Designing a minibinder against a Parcubacteria VTC domain

The target was a VTC domain-containing protein from the Parcubacteria group. Its site spanned several strands, their neighbouring loops and short helical stretches, mixing aromatic side chains with charged ones.

Target sequence: MKSTTRFEFKYILNPAQAHVARDIVAQLMDADPAAGAPGWYTVTSLYFDTPQLGDYYDKSGGFLERKKLRARIYADHWDGQSPIWIEVKKKRDMAFQKTRALLSPEEWQELCNHSYATLLARARPTKDQIALEEFVWYTLQEGRRPTAYVRYKRTPFLREDDETLRITFDEDIRCARANNLSPQPFADRITEQIIMEVKFAARLPAWFHSMIKKLDIRRESFSKYGHSIDTFYRHNPLPH

Starting binder, 66 residues: GKSLTERLIEAAKAGDNLFAIYLTDVYDNLTSDESGVPATEEEERIAEEIREALKAFRRVKRAEAQ

Predicted complex (target, then binder):
Amino acid sequence: MKSTTRFEFKYILNPAQAHVARDIVAQLMDADPAAGAPGWYTVTSLYFDTPQLGDYYDKSGGFLERKKLRARIYADHWDGQSPIWIEVKKKRDMAFQKTRALLSPEEWQELCNHSYATLLARARPTKDQIALEEFVWYTLQEGRRPTAYVRYKRTPFLREDDETLRITFDEDIRCARANNLSPQPFADRITEQIIMEVKFAARLPAWFHSMIKKLDIRRESFSKYGHSIDTFYRHNPLPH
Amino acid sequence: GKSLTERLIEAAKAGDNLFAIYLTDVYDNLTSDESGVPATEEEERIAEEIREALKAFRRVKRAEAQ
């Protein structure tokens, strides 16, 4: 296979549509064995924003340049021993840039404690160092701090004969105001809907087009962070 | 060091899926067309290495399930 960049489409499904979609996908694709016996895994993210929710407003206000800073693990809560992904995603006009670093527990604690000199002095791969420096830069420049905890179940599907095609269903999407990755047993559900994502290299298979038509759904965008903030302030004015 | 493929095969045999989940996320980001900018030769090489390692992981997991 030549080098192939993949497209990513998102669809917002109500529970009935999701039931139909999962049934079709399960018949035509394989469950990703990385999800284990339950067939799904937890994704937990801690998003960072300024006290004035500057990154939230950039997305909601139609600004051309947007940033998302987050930490991510694949469990309901951080166990103190697992490494943590940090990520800066930037979108300007039509262009995206993502940088990522995998932090050890000690590095995560240094980040959370603002021990940046110690943190940045540790040896790590150059790509990770660049990503971490960028993350620290944005936290320092505008006072970004942990703002929203978001957790959901991801059910992944793939095909052995087309490794570029991947479909995931994100459901039970919950949020809480939190400043860490500790358990959030009372996290609020941000929606009853299920987010189906499809990644593909060349074009979608005919059965996928038929499914989309049958379900009468169309490609949309969905920000789990944005909806989390909306949930926090559903009955109160957003801060200014 | 062990190759990425060797590490994922070992993880699969140990019943440890976490690293495969992490690398799937890395692969998804490396292969994303969100920027419109072509992947560098380095990024393509890394993506291919991850793809092969994940394929090996899945073969082990499927074989053990039978």

All structures and shifts in binding described here came from a computer model's assessment of predicted interfaces, not from measurement. Each mutant was built on and compared with the baseline, the best binder up to that point.

Mutant 1. Tyr22Gln, Glu34Leu and Lys61Gln together made predicted binding far weaker. Tyr22, in the binder's second helix, had packed against target Tyr74, Pro83, Trp85 and Leu102; glutamine reached only the aromatics. In the binder's loop, Leu34 gave up salt bridges to target Lys89 and Lys98, while position 61 stayed against target Pro33. Lost packing and lost charge pairing were both plausible causes.

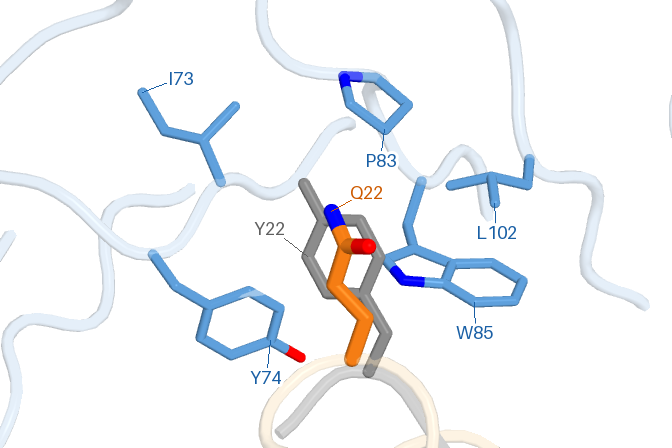
Tyr22Gln beside target Tyr74, Pro83, Trp85 and Leu102, with the old side chain gray, the new one orange and target residues blue. Each close-up shows one of several predicted models, with close polar atoms joined by dashes; only those that persist from model to model count as bonds in the text.

Mutant 2. Leu18Gln, Ile21Phe and Ser32Tyr ranked about level with the baseline. The binder shifted, Phe21 added packing on target Ala34 and Ala35, and Tyr32 lay against target Arg6 and Thr164. Gln18, however, lost leucine's contact with target Tyr74, so gains and losses may have cancelled.

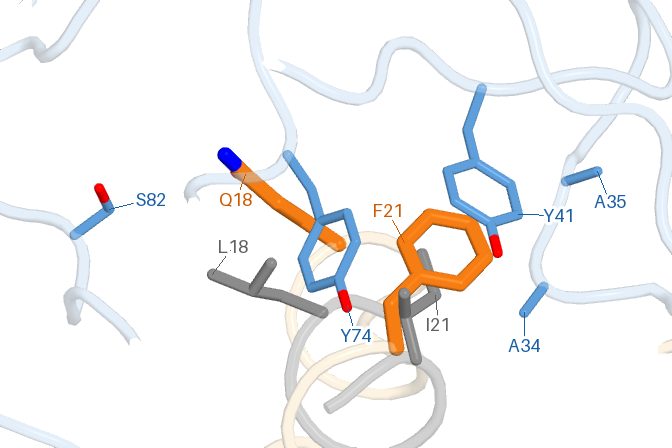
Ile21Phe and Leu18Gln near target Ala34, Ala35, Tyr41 and Tyr74.

Mutant 3. Ser3Thr, Leu8Val and Glu64Ala left predicted binding essentially unchanged. None of these positions touched the target consistently, before or after.

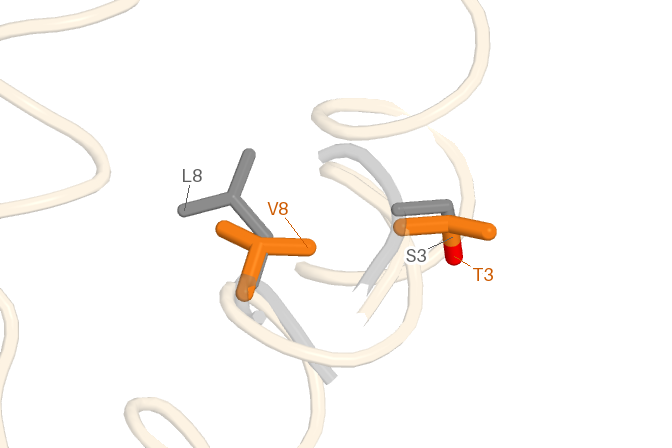
Ser3Thr and Leu8Val, with no target residue close enough to draw.

Mutant 4. Asp25Ser was predicted to stabilize the complex and became the baseline. Aspartate, in the second helix, had hydrogen-bonded to target Tyr74 and formed a salt bridge with target Arg100. Serine instead packed against target Tyr74 and Trp85, hydrogen-bonding to the latter. Binder Glu34 also gained a backbone hydrogen bond with target Lys98, so the benefit may have come partly from resettling of the loop.

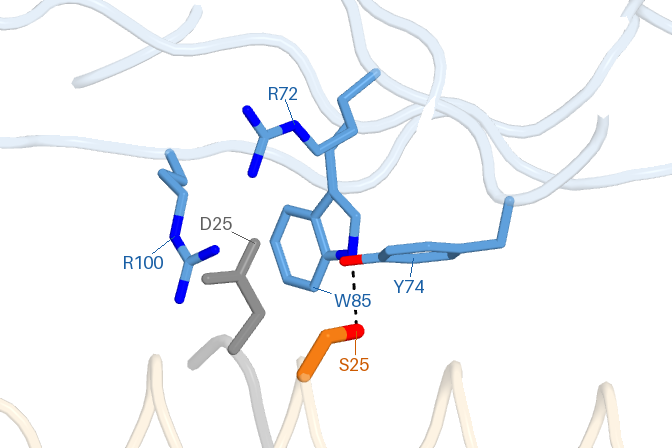
Asp25Ser among target Arg72, Tyr74, Trp85 and Arg100.

Mutant 5. With Ser35Asp, predicted binding became much weaker. Serine's backbone had hydrogen-bonded to target Gln97 and Lys98, tying the binder's loop to a strand. Aspartate only grazed the target, the binder shifted, and its Ser25 lost hold of target Trp85. The larger, charged side chain probably could not fit where that backbone pairing required.

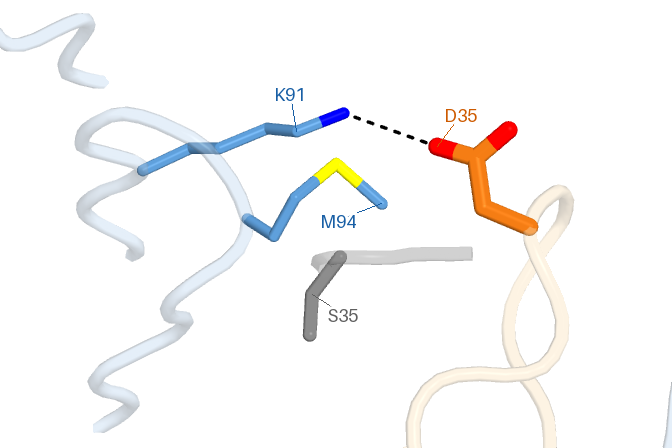
Ser35Asp near target Lys91 and Met94, with the old binder laid onto the new pose.

Mutant 6. Asn17Asp made no appreciable difference to the ranking. Asparagine, early in the second helix, had rested on target Ala34, which aspartate merely brushed. That contact seemed dispensable.

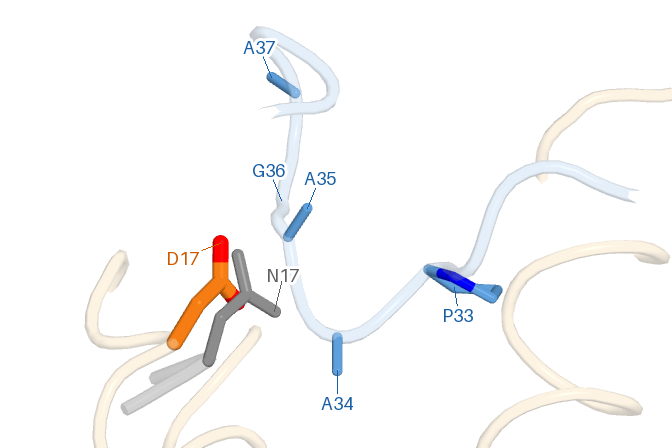
Asn17Asp beside target Pro33, Ala34, Ala35 and Gly36.

Mutant 7. Asp28Trp ranked alongside the baseline. This second-helix position exchanged a salt bridge with target Arg166 for packing on target Arg6 and Lys199. Aromatic rings can lie along such long basic side chains, which perhaps compensated for the missing charge.

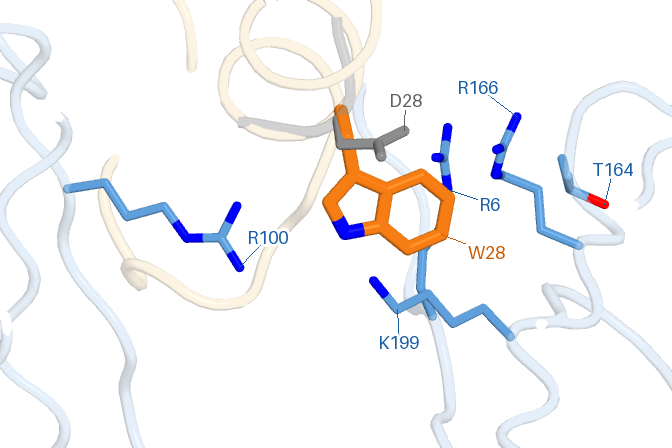
Asp28Trp among target Arg6, Arg166 and Lys199.

Mutant 8. Tyr22Gln, Asp28Gly and Glu34Leu were together predicted to destabilize the complex. Gln22 hydrogen-bonded to target Trp85 and the Pro83 backbone, but lost tyrosine's packing on Pro83, Trp85 and Leu102. Gly28 and Leu34 forfeited salt bridges to target Arg166 and Lys98, respectively. As in mutant 1, the effects of Gln22 and Leu34 could not be separated.

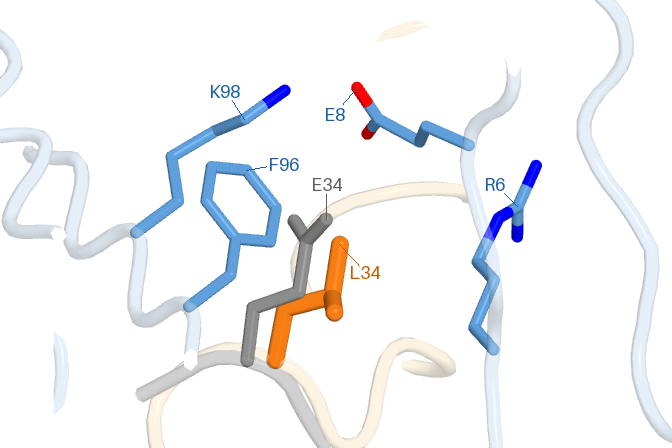
Glu34Leu near target Arg6, Glu8, Phe96 and Lys98.

Mutant 9. Leu18Glu, Ser25Asp and Glu44Lys produced no clear shift in predicted binding. Asp25 traded serine's contacts with target Trp85 for a salt bridge to target Arg72 and a hydrogen bond to Tyr74. Glu18 scarcely reached that tyrosine, against which leucine had packed, and Lys44, in the third helix, made no lasting contact.

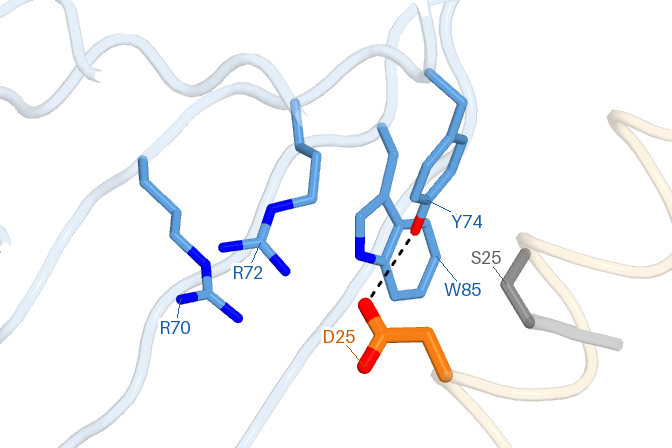
Ser25Asp among target Arg70, Arg72, Tyr74 and Trp85.

Mutant 10. Leu18Val, Ser25Ile and Arg51Tyr ranked far worse. Val18 fell short of target Tyr74, and Ile25 kept its packing but could not hydrogen-bond to target Trp85. In the third helix, Tyr51 lost arginine's salt bridge to target Glu163, and binder Lys55 lost its own as well. Leaving that acid unpaired may have been costly, although no change was tested alone.

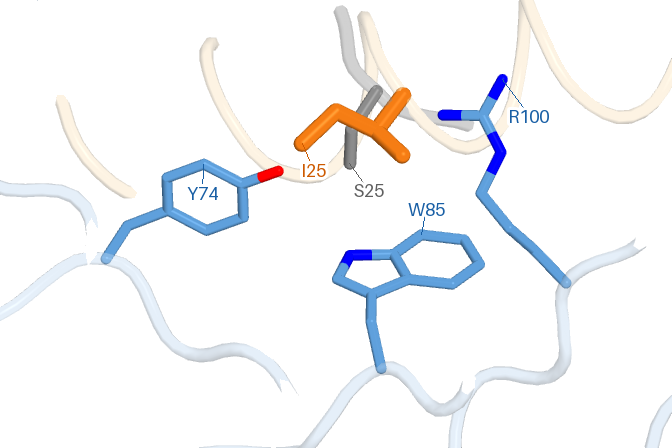
Ser25Ile against target Tyr74, Trp85 and Arg100.

Mutant 11. Val37Tyr, Glu43Gln and Arg58Tyr weakened predicted binding. Tyr58 preserved packing on target Pro33 and Leu158 but lacked arginine's salt bridge to target Glu160. Tyr37 kept target Ile130 while losing Lys127, and position 43 remained marginal. Again, removal of a positive charge from the third helix was a possible cause.

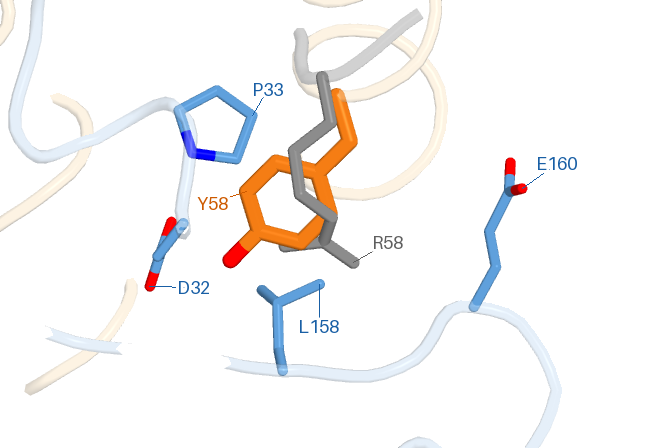
Arg58Tyr near target Asp32, Pro33, Leu158 and Glu160.

Mutant 12. Phe19Ala, Ser25Asp and Glu44Lys strengthened predicted binding, and all were carried into the new baseline. The restored Asp25 hydrogen-bonded to target Tyr74, packed on Trp85 and reached Arg100 through its backbone. Position 19 had no steady contact either way, and Lys44 only skimmed target Met1. Binder Leu4, however, now packed against target Pro83 and Leu102. Mutant 9 had shared the changes at 25 and 44, pointing to Ala19 or the retained Leu18 as the difference. Removing phenylalanine's bulk perhaps let the first helix settle closer.

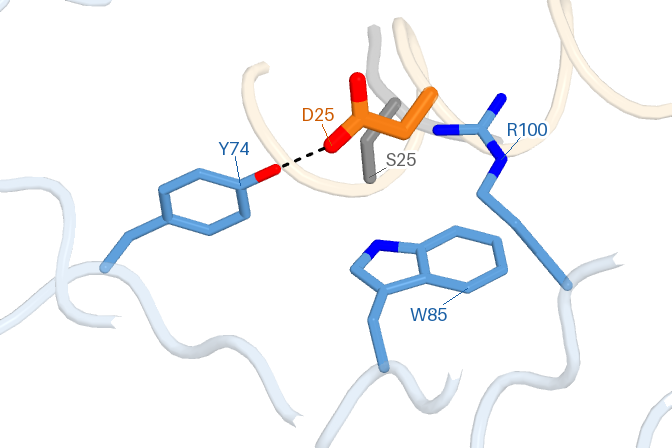
Ser25Asp beside target Tyr74, Trp85 and Arg100.

Mutant 13. Ala47Ser neither raised nor lowered the ranking appreciably. This third-helix position went from no steady contact to a glancing one with target Met1, apparently too peripheral to matter.

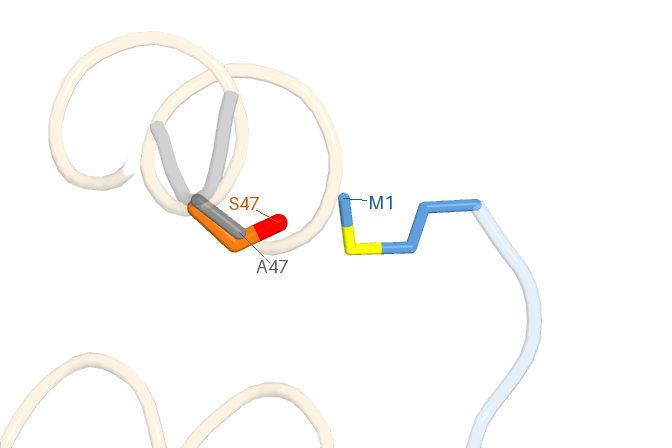
Ala47Ser near target Met1.

Mutant 14. After Leu18Met, predicted binding stayed about the same. The flexible methionine packed on target Tyr74, which leucine only brushed in this baseline, but the closer contact brought no evident benefit.

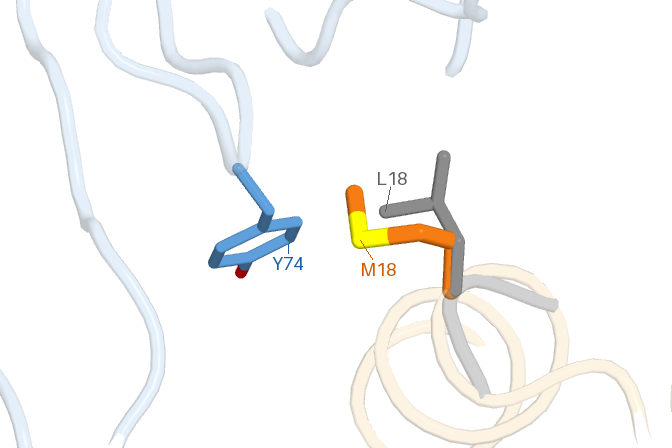
Leu18Met beside target Tyr74.

Mutant 15. Asn17Pro, Ile21Arg and Ser35Asp were predicted to destabilize the complex severely. Pro17 still rested on target Ala34, and Arg21 kept its packing on target Tyr41 and Tyr74 while adding hydrogen bonds to the target backbone. Asp35 again lost the bonds to target Gln97 and Lys98. Its large effect alone in mutant 5 made it the likeliest cause.

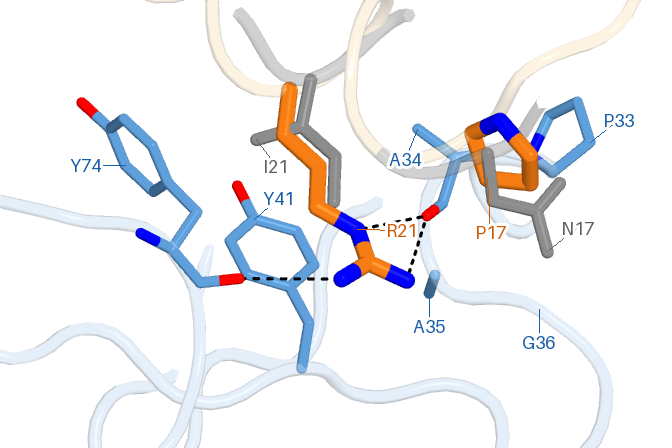
Ile21Arg and Asn17Pro near target Ala34, Tyr41 and Tyr74.

Mutant 16. Tyr22Ile ranked much like the baseline. Isoleucine gave up target Trp85 and the hydrogen bond to the Pro83 backbone, yet still packed on target Tyr74, Pro83 and Leu102. Since glutamine had lost the Pro83 and Leu102 packing in both its mutants, hydrophobic coverage there seemed more important than the hydrogen bond.

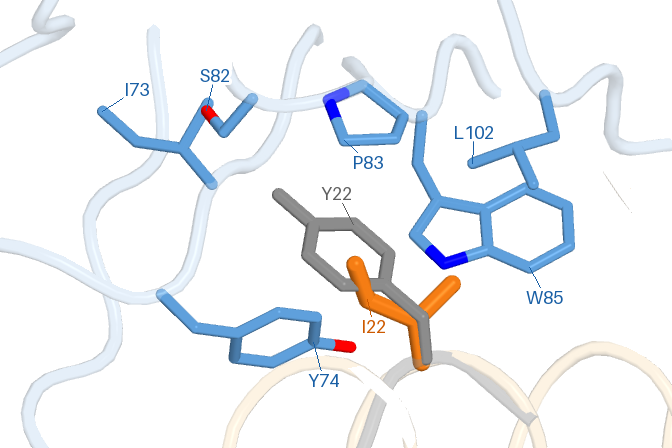
Tyr22Ile among target Tyr74, Pro83, Trp85 and Leu102.

The best design overall was mutant 12, which ranked far better than the start and had a confidently predicted interface. With position 25 back to aspartate, it differed from the start only by Phe19Ala and Glu44Lys. Neither made a firm target contact, so their benefit was presumably indirect.

Final binder: GKSLTERLIEAAKAGDNLAAIYLTDVYDNLTSDESGVPATEEEKRIAEEIREALKAFRRVKRAEAQ

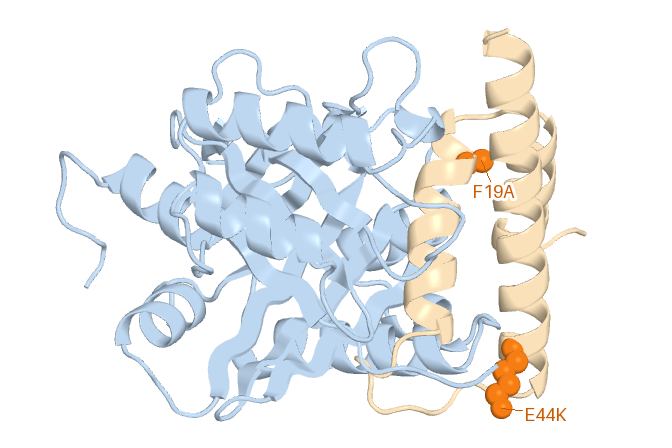
The final complex, with the target pale blue, the binder pale orange and side chains differing from the start as orange spheres.

The predictions favored a hydrophobic face against target Tyr41, Tyr74, Pro83, Trp85 and Leu102, supplied by binder Leu4, Ile21, Val26 and tyrosine or isoleucine at 22. Position 25 suited a small polar side chain, serine or aspartate depending on its surroundings. In the loop, they favored Ser35 and Glu34 pairing backbones with target Lys98, with the glutamate adding a salt bridge. Along the third helix, the best design set binder Arg51, Lys55, Arg58 and Arg62 against target Glu163 and Glu160, while positions 17 and 28 in the second helix tolerated the single changes tried.

The clearest thing to avoid was aspartate at 35. Glutamine at 22 with leucine at 34, isoleucine at 25, and tyrosine in place of Arg51 or Arg58 were also disfavored, though only ever as parts of combined changes.